# Substitutions in a minibinder against a hemerythrin-like domain-containing protein

Target, a hemerythrin-like domain-containing protein from Pseudomonadota: MSVLDRLIAAVTPPETEQARLEARTKATSAAAPGDWLDQILQHHMDLEDAFAEVRASADAGGRSAALNQLGLLLTGHAIAEEAVIYPALAEDGEKTHASMGYDEQAMVKVQMALLEKLDPMSQDFIDKLEHIEGAVAHHMYAEEGNWFLDLKEKASAADQAMLTRRYAEEYERYVGADMPA

Starting minibinder, 64 residues: MEEQLRRLYDETMDLIMKLMALKRDGSPEGRRKYGEYYYRLLKVYAMYDLLEYIVNEMRAAANQ

A model of the two together, with the target as the first chain:
Amino acid sequence: MSVLDRLIAAVTPPETEQARLEARTKATSAAAPGDWLDQILQHHMDLEDAFAEVRASADAGGRSAALNQLGLLLTGHAIAEEAVIYPALAEDGEKTHASMGYDEQAMVKVQMALLEKLDPMSQDFIDKLEHIEGAVAHHMYAEEGNWFLDLKEKASAADQAMLTRRYAEEYERYVGADMPA
Amino acid sequence: MEEQLRRLYDETMDLIMKLMALKRDGSPEGRRKYGEYYYRLLKVYAMYDLLEYIVNEMRAAANQ
């Protein structure tokens, strides 16, 4: 178990930190303030922070709480993309990318459920967390550097306004607490 | 059940070995194949890992 999770983490696609920064920069440049892409980029950064919080937690109680927060953010983000963004990718002729997005997020959901069964202070937990974090990072890299840039370019202004509204609605359904507005 | 676990384990290891062999291939085709194999690896391992968990849970229940 733990050995396989370590091996999978070790074969995470070898995009460099620079390449991930370049992808994030391209997506940021393409986004308009508050639009669907801008919101997704913020949620990707929130996920990165949530993974870091799980890793940094010093005891089982704190780590379990951080894991619950990560799980909430992952679920809400994934559901919003699956309900709103991936159907739009499929309509724009990128059916393979849409299919991969659904599949990759399903695989992460399975791994998160198994992670939740592990002792949070165990090496097995750390190895699986590293595996999941690598898979999520690669998934975000594909989205930011390719899939969402294509959608941003091709979608009409009316479709983009719909994506912005619908993504926010679906995300708010699962992750939305009243933030101090 | 053990046979199905073994087949998924073997496929998982085969995909890991293919990825390790491709790791230094920086060509566009090499990077494309890497992404394809990594995607397949995540799917196969998810099936293996979940099946192993279920089998272990069933065995624990049967031994009570």
């Amino acid at each position: 178990m733990s050995v396989l999770d370590r091996l999978i983490a070790a074969v995470t696609p070898p995009e460099t930190e620079q390449a991930r920064l370049e992808a994030r920069t391209k997506a940021t440049s393409a986004a308009a303030p508050g639009d669907w892409l801008d919101q997704i980029l913020q949620h990707h950064m929130d996920l990165e922070d949530a993974f870091a919080e799980v890793r940094a937690s010093a005891d089982a109680g704190g780590r379990s709480a951080a894991l619950n927060q990560l799980g909430l953010l992952l679920t809400g983000h994934a559901i919003a993309e699956e309900a709103v963004i991936y159907p739009a990718l499929a309509e724009d002729g990128e059916k393979t990318h849409a299919s991969m997005g659904y599949d990759e997020q399903a695989m992460v959901k399975v791994q998160m459920a198994l992670l939740e069964k592990l002792d949070p202070m165990s090496q097995d937990f750390i190895d699986k967390l590293e595996h999941i974090e690598g898979a999520v990072a690669h998934h975000m890299y594909a989205e930011e550097g390719n899939w969402f840039l294509d959608l941003k370019e091709k979608a009409s202004a009316a479709d983009q306004a719909m994506l912005t509204r619908r993504y926010a609605e679906e995300y708010e359904r699962y992750v939305g607490a009243d933030m101090p507005a | 059940m053990e046979e199905q676990l073994r087949r998924l384990y073997d496929e998982t290891m085969d995909l890991i070995m293919k990825l390790m062999a491709l790791k230094r291939d920086g060509s566009p085709e090499g990077r494309r194949k890497y992404g394809e194999y990594y995607y397949r690896l995540l799917k196969v391992y998810a099936m293996y890992d979940l099946l192993e968990y279920i089998v272990n849970e069933m065995r624990a229940a049967a031994n009570q």

The target site comprised a helical stretch from Leu4 to Val11, the Thr12–Pro14 loop, and helical surfaces between Asp103 and His138. Binder helix 1 lay along the first stretch, while helix 2 reached across all these regions. Every structure and binding outcome below was computed rather than measured.

Each round was compared with its parent, the best design up to that point.

## Round 1: Ile31 and Tyr49

Helix 2 received isoleucine in place of Arg31 and tyrosine in place of Asp49. Arg31 had grazed target Pro14, while Asp49 had contacted target Leu114, paired with Lys128 and sat near the like-charged Asp5. Following these substitutions, the complex showed greatly impaired predicted binding, and the parent was kept. No reliable binding mode emerged, leaving no contacts to explain the loss.

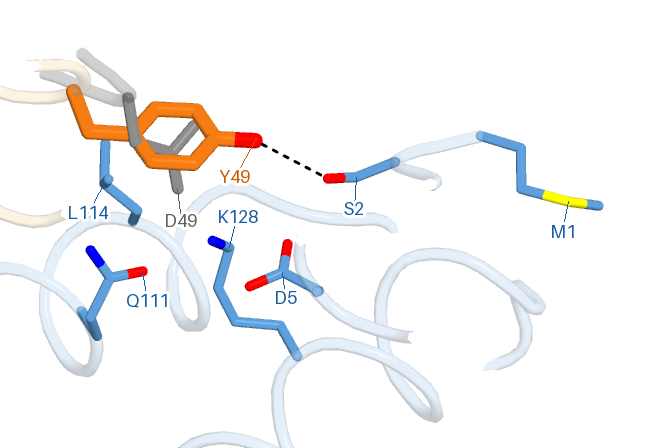
Tyrosine (orange) in place of Asp49 (gray), with target residues including Asp5, Leu114 and Lys128 (blue). These views use one predicted model apiece and draw its polar contacts as dashes; some don't hold up in repeat predictions, and the text doesn't count them.

## Round 2: Thr45 and Phe50

Helix 2 took threonine in place of Tyr45 and phenylalanine in place of Leu50. Tyr45 had contacted target Leu4, Ile8, Gln111 and His131 and hydrogen-bonded to Asp5; Leu50 had skimmed target Val110 and Leu114. The predicted outcome for binding was essentially no change, so the parent stayed.

Thr45 retained only target Ile8, Phe50 remained peripheral, and binder Asp49 lost target Leu114. Tyr45 may have contributed less than its contacts implied, unless Phe50 compensated.

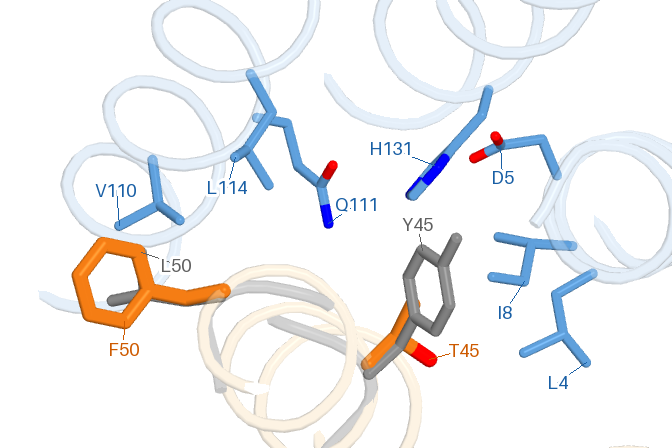
Threonine in place of Tyr45 and phenylalanine in place of Leu50, with target Asp5, Ile8, Val110 and Leu114.

## Round 3: Leu38 and Ala39

This variant carried leucine in place of Tyr38 and alanine in place of Tyr39, both on helix 2. Tyr38 had rested against target Val11, Thr12, Pro13 and His138, hydrogen-bonding to the Ala135 backbone. Tyr39 had met target Met100, Glu104 and Met107 and hydrogen-bonded to Asp103. Computed against the parent, the outcome was positive for binding, and both substitutions were carried forward.

Leu38 contacted target Thr12, Pro14 and His138, while Ala39 made no lasting contact. Binder Met13 gained target Leu4, whereas binder Tyr34 and Leu42 lost target Pro13 and Ala135, respectively. Reduced bulk may have let the helix seat more comfortably, although neither substitution was isolated here.

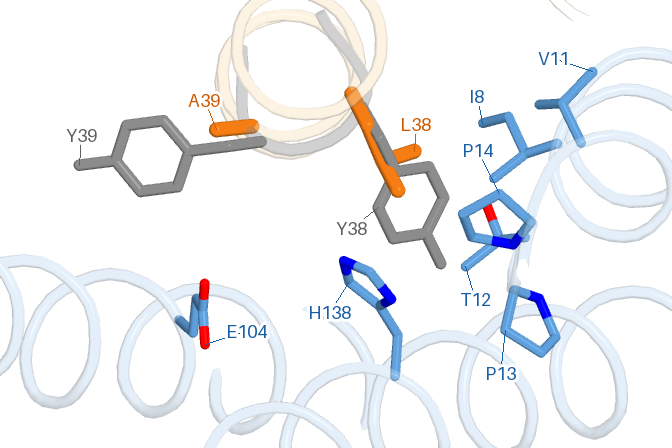
Leucine in place of Tyr38 and alanine in place of Tyr39, with target Thr12, Pro14, Glu104 and His138.

## Round 4: Ile34 and Phe49

Helix 2 received isoleucine in place of Tyr34 and phenylalanine in place of Asp49. Tyr34 had touched target Pro14 and hydrogen-bonded to the Val11 backbone; Asp49 had engaged target Leu114 and Lys128. The variant was predicted to be strongly affinity-lowering and was dropped. Its placement on the target was uncertain, perhaps because a hydrogen bond and a salt bridge had been removed together.

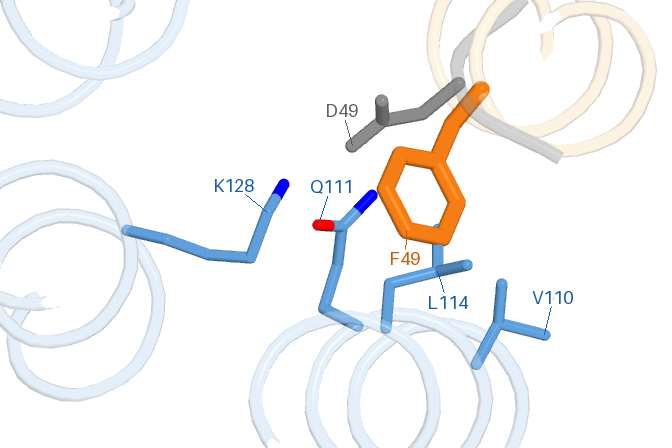
Phenylalanine in place of Asp49, superposed on the parent's pose, with target Gln111, Leu114 and Lys128.

## Round 5: Tyr46 and Val49

The substitutions were tyrosine in place of Ala46 and valine in place of Asp49, one turn apart on helix 2. Ala46 had only just reached target Met107, Val110 and Gln111, while Asp49 had paired with target Lys128. With these changes, the modelled complex seemed more loosely bound, and the parent was retained.

Tyr46 lay against target Met107 and Val110, and Val49 against target Leu114, which binder Tyr53 no longer touched. The added packing may not have offset that loss and the missing salt bridge.

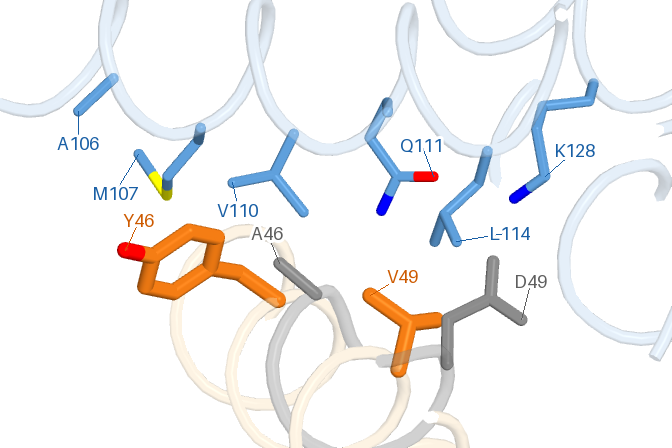
Tyrosine in place of Ala46 and valine in place of Asp49, with target Met107, Val110, Leu114 and Lys128.

## Round 6: Ile23 and His45

The binder took isoleucine in place of Lys23 on helix 1 and histidine in place of Tyr45. Lys23 had hydrogen-bonded to the target Ala10 backbone, and Tyr45 to target Asp5. The calculation suggested poorer binding to the target, so neither was kept.

Ile23 met target Val11 and Pro14. His45 touched target Leu4 and Ile8 and, along with binder Asp49, hydrogen-bonded to target Gln111. Since position 45 had tolerated threonine, the lost backbone bond at position 23 was a plausible but unproven cause.

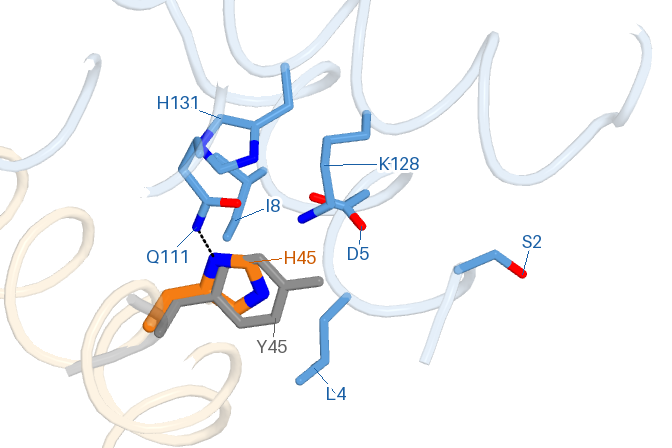
Histidine in place of Tyr45, with target Leu4, Asp5, Ile8 and Gln111.

## Round 7: Gln41 and Phe53

Helix 2 carried glutamine in place of Leu41 and phenylalanine in place of Tyr53. Leu41 had contacted target Ile8, and Tyr53 target Leu114 and Lys117. Following these substitutions, predicted binding was severely impaired, and the parent stood. No dependable pose was obtained. A polar amide facing hydrophobic target Ile8 may have been costly, though the missing hydroxyl could also have mattered.

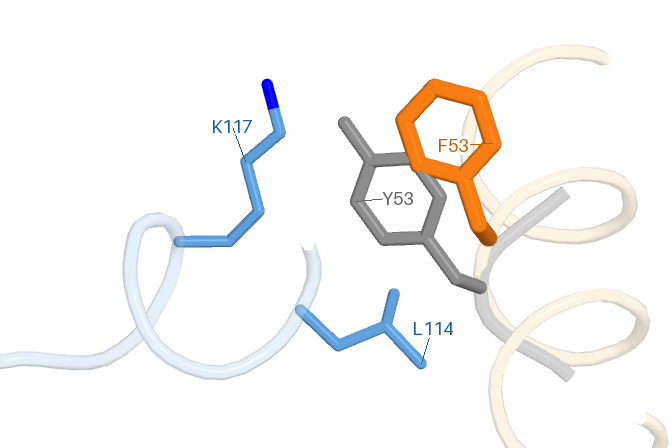
Phenylalanine in place of Tyr53, superposed on the parent's pose, with target Leu114 and Lys117.

## Round 8: Arg23

A single change was made: arginine in place of Lys23, which had hydrogen-bonded to the target Ala10 backbone. The outcome for predicted binding was no appreciable change, and lysine stayed. Arg23 merely brushed target Ala10, suggesting that this bond was dispensable when a long, positively charged side chain remained.

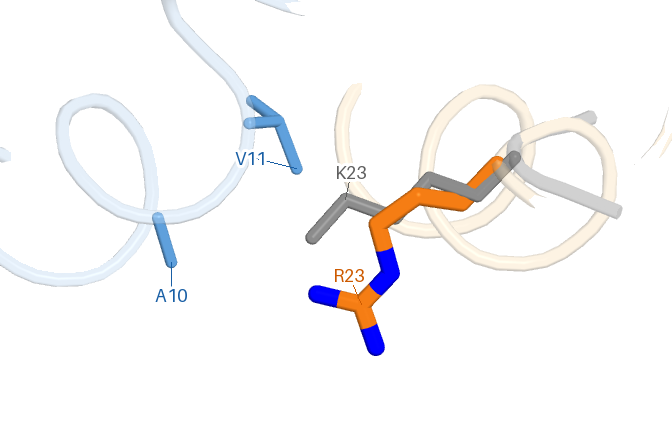
Arginine in place of Lys23, with target Ala10 and Val11.

## Round 9: Tyr39

The binder received tyrosine in place of Ala39, which had lacked persistent target contacts. Computed against the parent, the outcome was strongly negative for binding, and alanine was retained.

The variant could not be placed reliably, so the cause was not visible. The result suggested that a bulky residue fitted poorly here, at least beside binder Leu38, and pointed to Ala39 as a contributor in round 3.

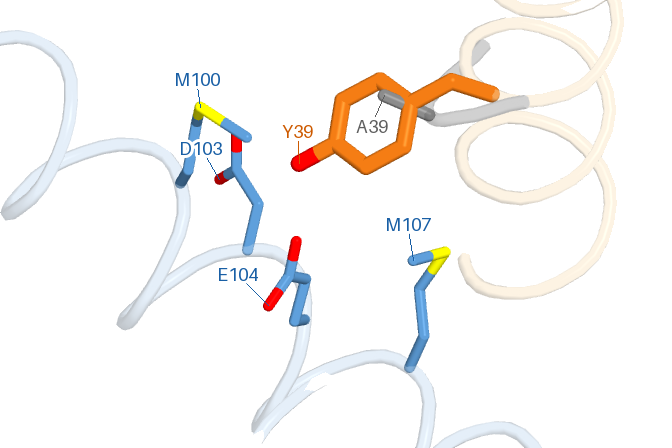
Tyrosine in place of Ala39, with target Met100, Asp103, Glu104 and Met107.

## Round 10: Arg13 and Phe38

This round combined arginine in place of Met13 on helix 1 with phenylalanine in place of Leu38. Met13 had contacted target Leu4 and Leu7, and Leu38 target Thr12, Pro14 and His138. The variant was predicted to be sharply affinity-lowering and was set aside.

Arg13 kept only target Leu4, Phe38 preserved the leucine's contacts, and binder Asp49 gained a hydrogen bond to target Gln111. Introducing charge against the target's leucine patch seemed the likelier liability.

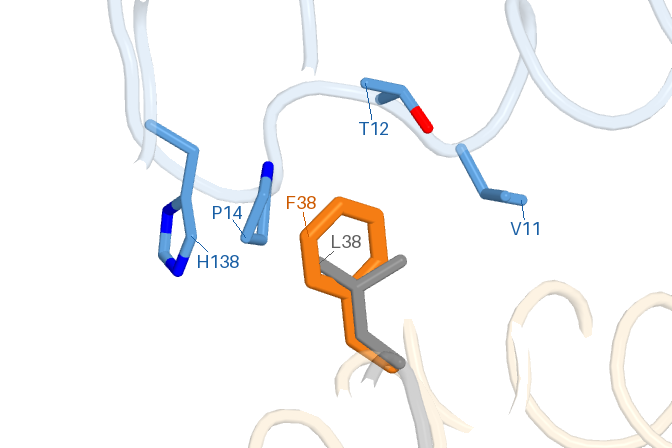
Phenylalanine in place of Leu38, with target Val11, Thr12, Pro14 and His138.

## Round 11: Trp34 and Val46

Helix 2 took tryptophan in place of Tyr34 and valine in place of Ala46. Tyr34 had hydrogen-bonded to the target Val11 backbone, and Ala46 had grazed target Met107, Val110 and Gln111. With this pair, the modelled complex seemed less tightly bound, leaving the parent unchanged.

Val46 packed against those same residues, Trp34 touched target Val11 and Pro14, and binder Asp49 hydrogen-bonded to target Gln111. Losing the tyrosine's backbone bond may have outweighed these gains.

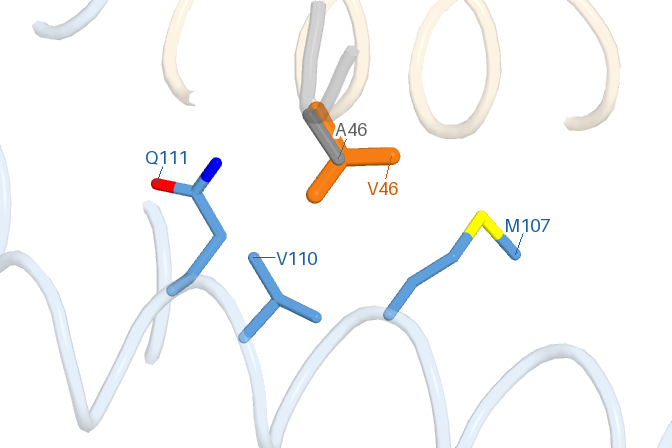
Valine in place of Ala46, with target Met107, Val110 and Gln111.

## Round 12: Ser49

The sole substitution was serine in place of Asp49, which had contacted target Leu114 and paired with Lys128 close to Asp5. Modelling suggested better binding to the target, and this variant became the parent.

Ser49 hydrogen-bonded to target Gln111, and binder Leu50 settled against target Val110. A small, neutral, polar side chain probably relieved repulsion from target Asp5 without the hydrophobic bulk of earlier replacements, making the salt bridge expendable.

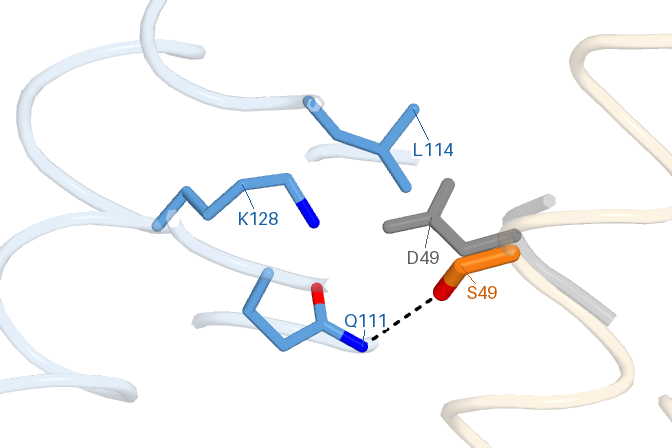
Serine in place of Asp49, with target Gln111, Leu114 and Lys128.

## Round 13: Arg23 and Tyr38

The binder carried arginine in place of Lys23 and tyrosine in place of Leu38. Lys23 had bonded to the target Ala10 backbone, while Leu38 had met target Thr12, Pro14 and His138. Following these substitutions, the complex showed improved predicted binding, and both were carried forward.

Arg23 hydrogen-bonded to the target backbone at Ala10 and Thr12 and lay against Pro14. Tyr38 contacted target Thr12, Pro13 and His138, and binder Tyr34 regained target Pro13. Arginine alone had been neutral in an earlier parent, so the gain may have come from tyrosine or from cooperation around the loop.

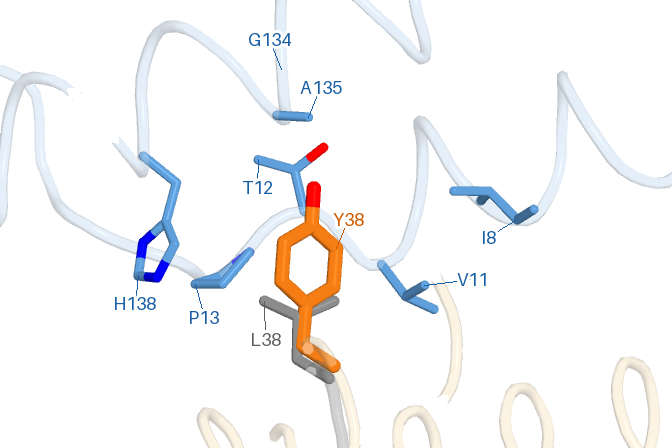
Tyrosine in place of Leu38, with target Thr12, Pro13 and His138.

## Round 14: Met23 and Glu31

The changes were methionine in place of Arg23 and glutamate in place of Arg31. Arg23 had held the target backbone at Ala10 and Thr12, and Arg31 had skimmed target Pro14. The predicted outcome for binding was a steep decline, and the parent was kept.

The binder adopted a different pose. Met23 met target Val84, Pro87, Met162 and Arg166, with a backbone hydrogen bond to the last, and Glu31 formed a salt bridge with target Arg166. Losing the loop bonds and positive charge may have disfavored the original site.

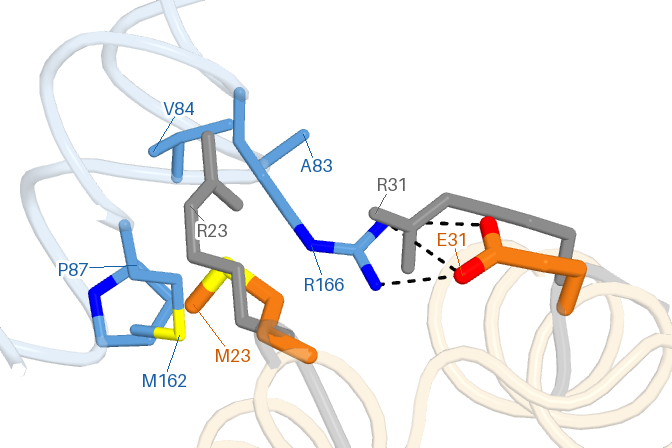
Methionine in place of Arg23 and glutamate in place of Arg31, with the parent superposed on the variant's pose beside target Val84, Pro87, Met162 and Arg166.

## Round 15: Phe34 and Lys49

Helix 2 received phenylalanine in place of Tyr34 and lysine in place of Ser49. Tyr34 had touched target Pro13 and Pro14 and hydrogen-bonded to the Val11 backbone; Ser49 had bonded to target Gln111. Computed against the parent, the outcome was strongly negative for binding, and neither was retained.

Phe34 kept only target Pro14, and Lys49 met target Leu114 near the like-charged Lys128. Binder Arg23 lost its bond to target Thr12, and binder Tyr53 lost target Leu114. A loosened hold on the loop and charge repulsion could both have contributed.

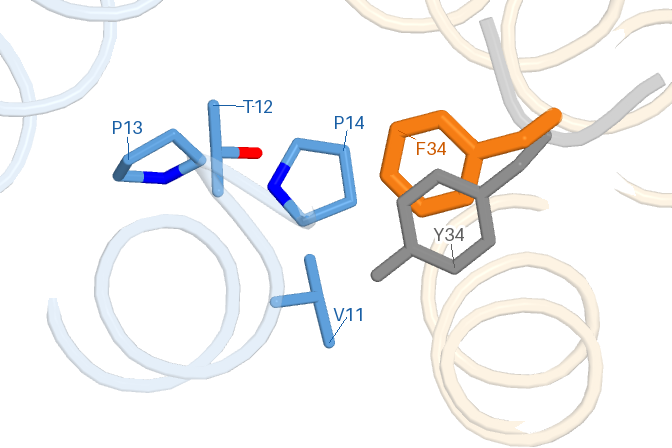
Phenylalanine in place of Tyr34, with target Val11, Thr12, Pro13 and Pro14.

## Final design: Arg23, Ala39 and Ser49

The best design was the round 13 variant: MEEQLRRLYDETMDLIMKLMALRRDGSPEGRRKYGEYYARLLKVYAMYSLLEYIVNEMRAAANQ

It carried arginine in place of Lys23, alanine in place of Tyr39 and serine in place of Asp49. Its interface was modelled with confidence, and its predicted binding was far better than that of the starting design.

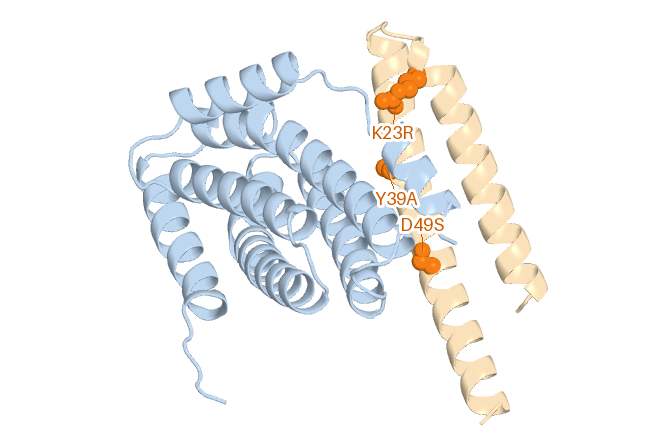
The final complex, with the target pale blue, the binder pale orange and side chains differing from the start as orange spheres.

## What the predictions favored

The predictions favored a hydrophobic face against target Leu4, Leu7, Ile8 and Val11, supplied mainly by binder Tyr9, Met13, Ile16, Leu19, Met20, Leu41, Tyr45 and Tyr48. Binder Leu42, Leu50 and Tyr53 covered target Met107, Val110 and Leu114, while binder Lys43 paired with target Asp103. Many of these positions were never varied.

At the target loop, the favored arrangement combined hydrogen-bond donors to its backbone, binder Arg23 and Tyr34, with packing from binder Tyr38. Small side chains were preferred at binder positions 39 and 49: alanine at the first, and neutral, polar serine at the second, near the opposing charges of target Asp5 and Lys128.

The predictions argued against tyrosine at binder position 39. From paired substitutions only, they also disfavored charged or polar residues at 13 and 41, hydrophobic residues at 23, replacement of Arg31 or Tyr34, enlargement of Ala46, and hydrophobic, aromatic or positively charged side chains at 49.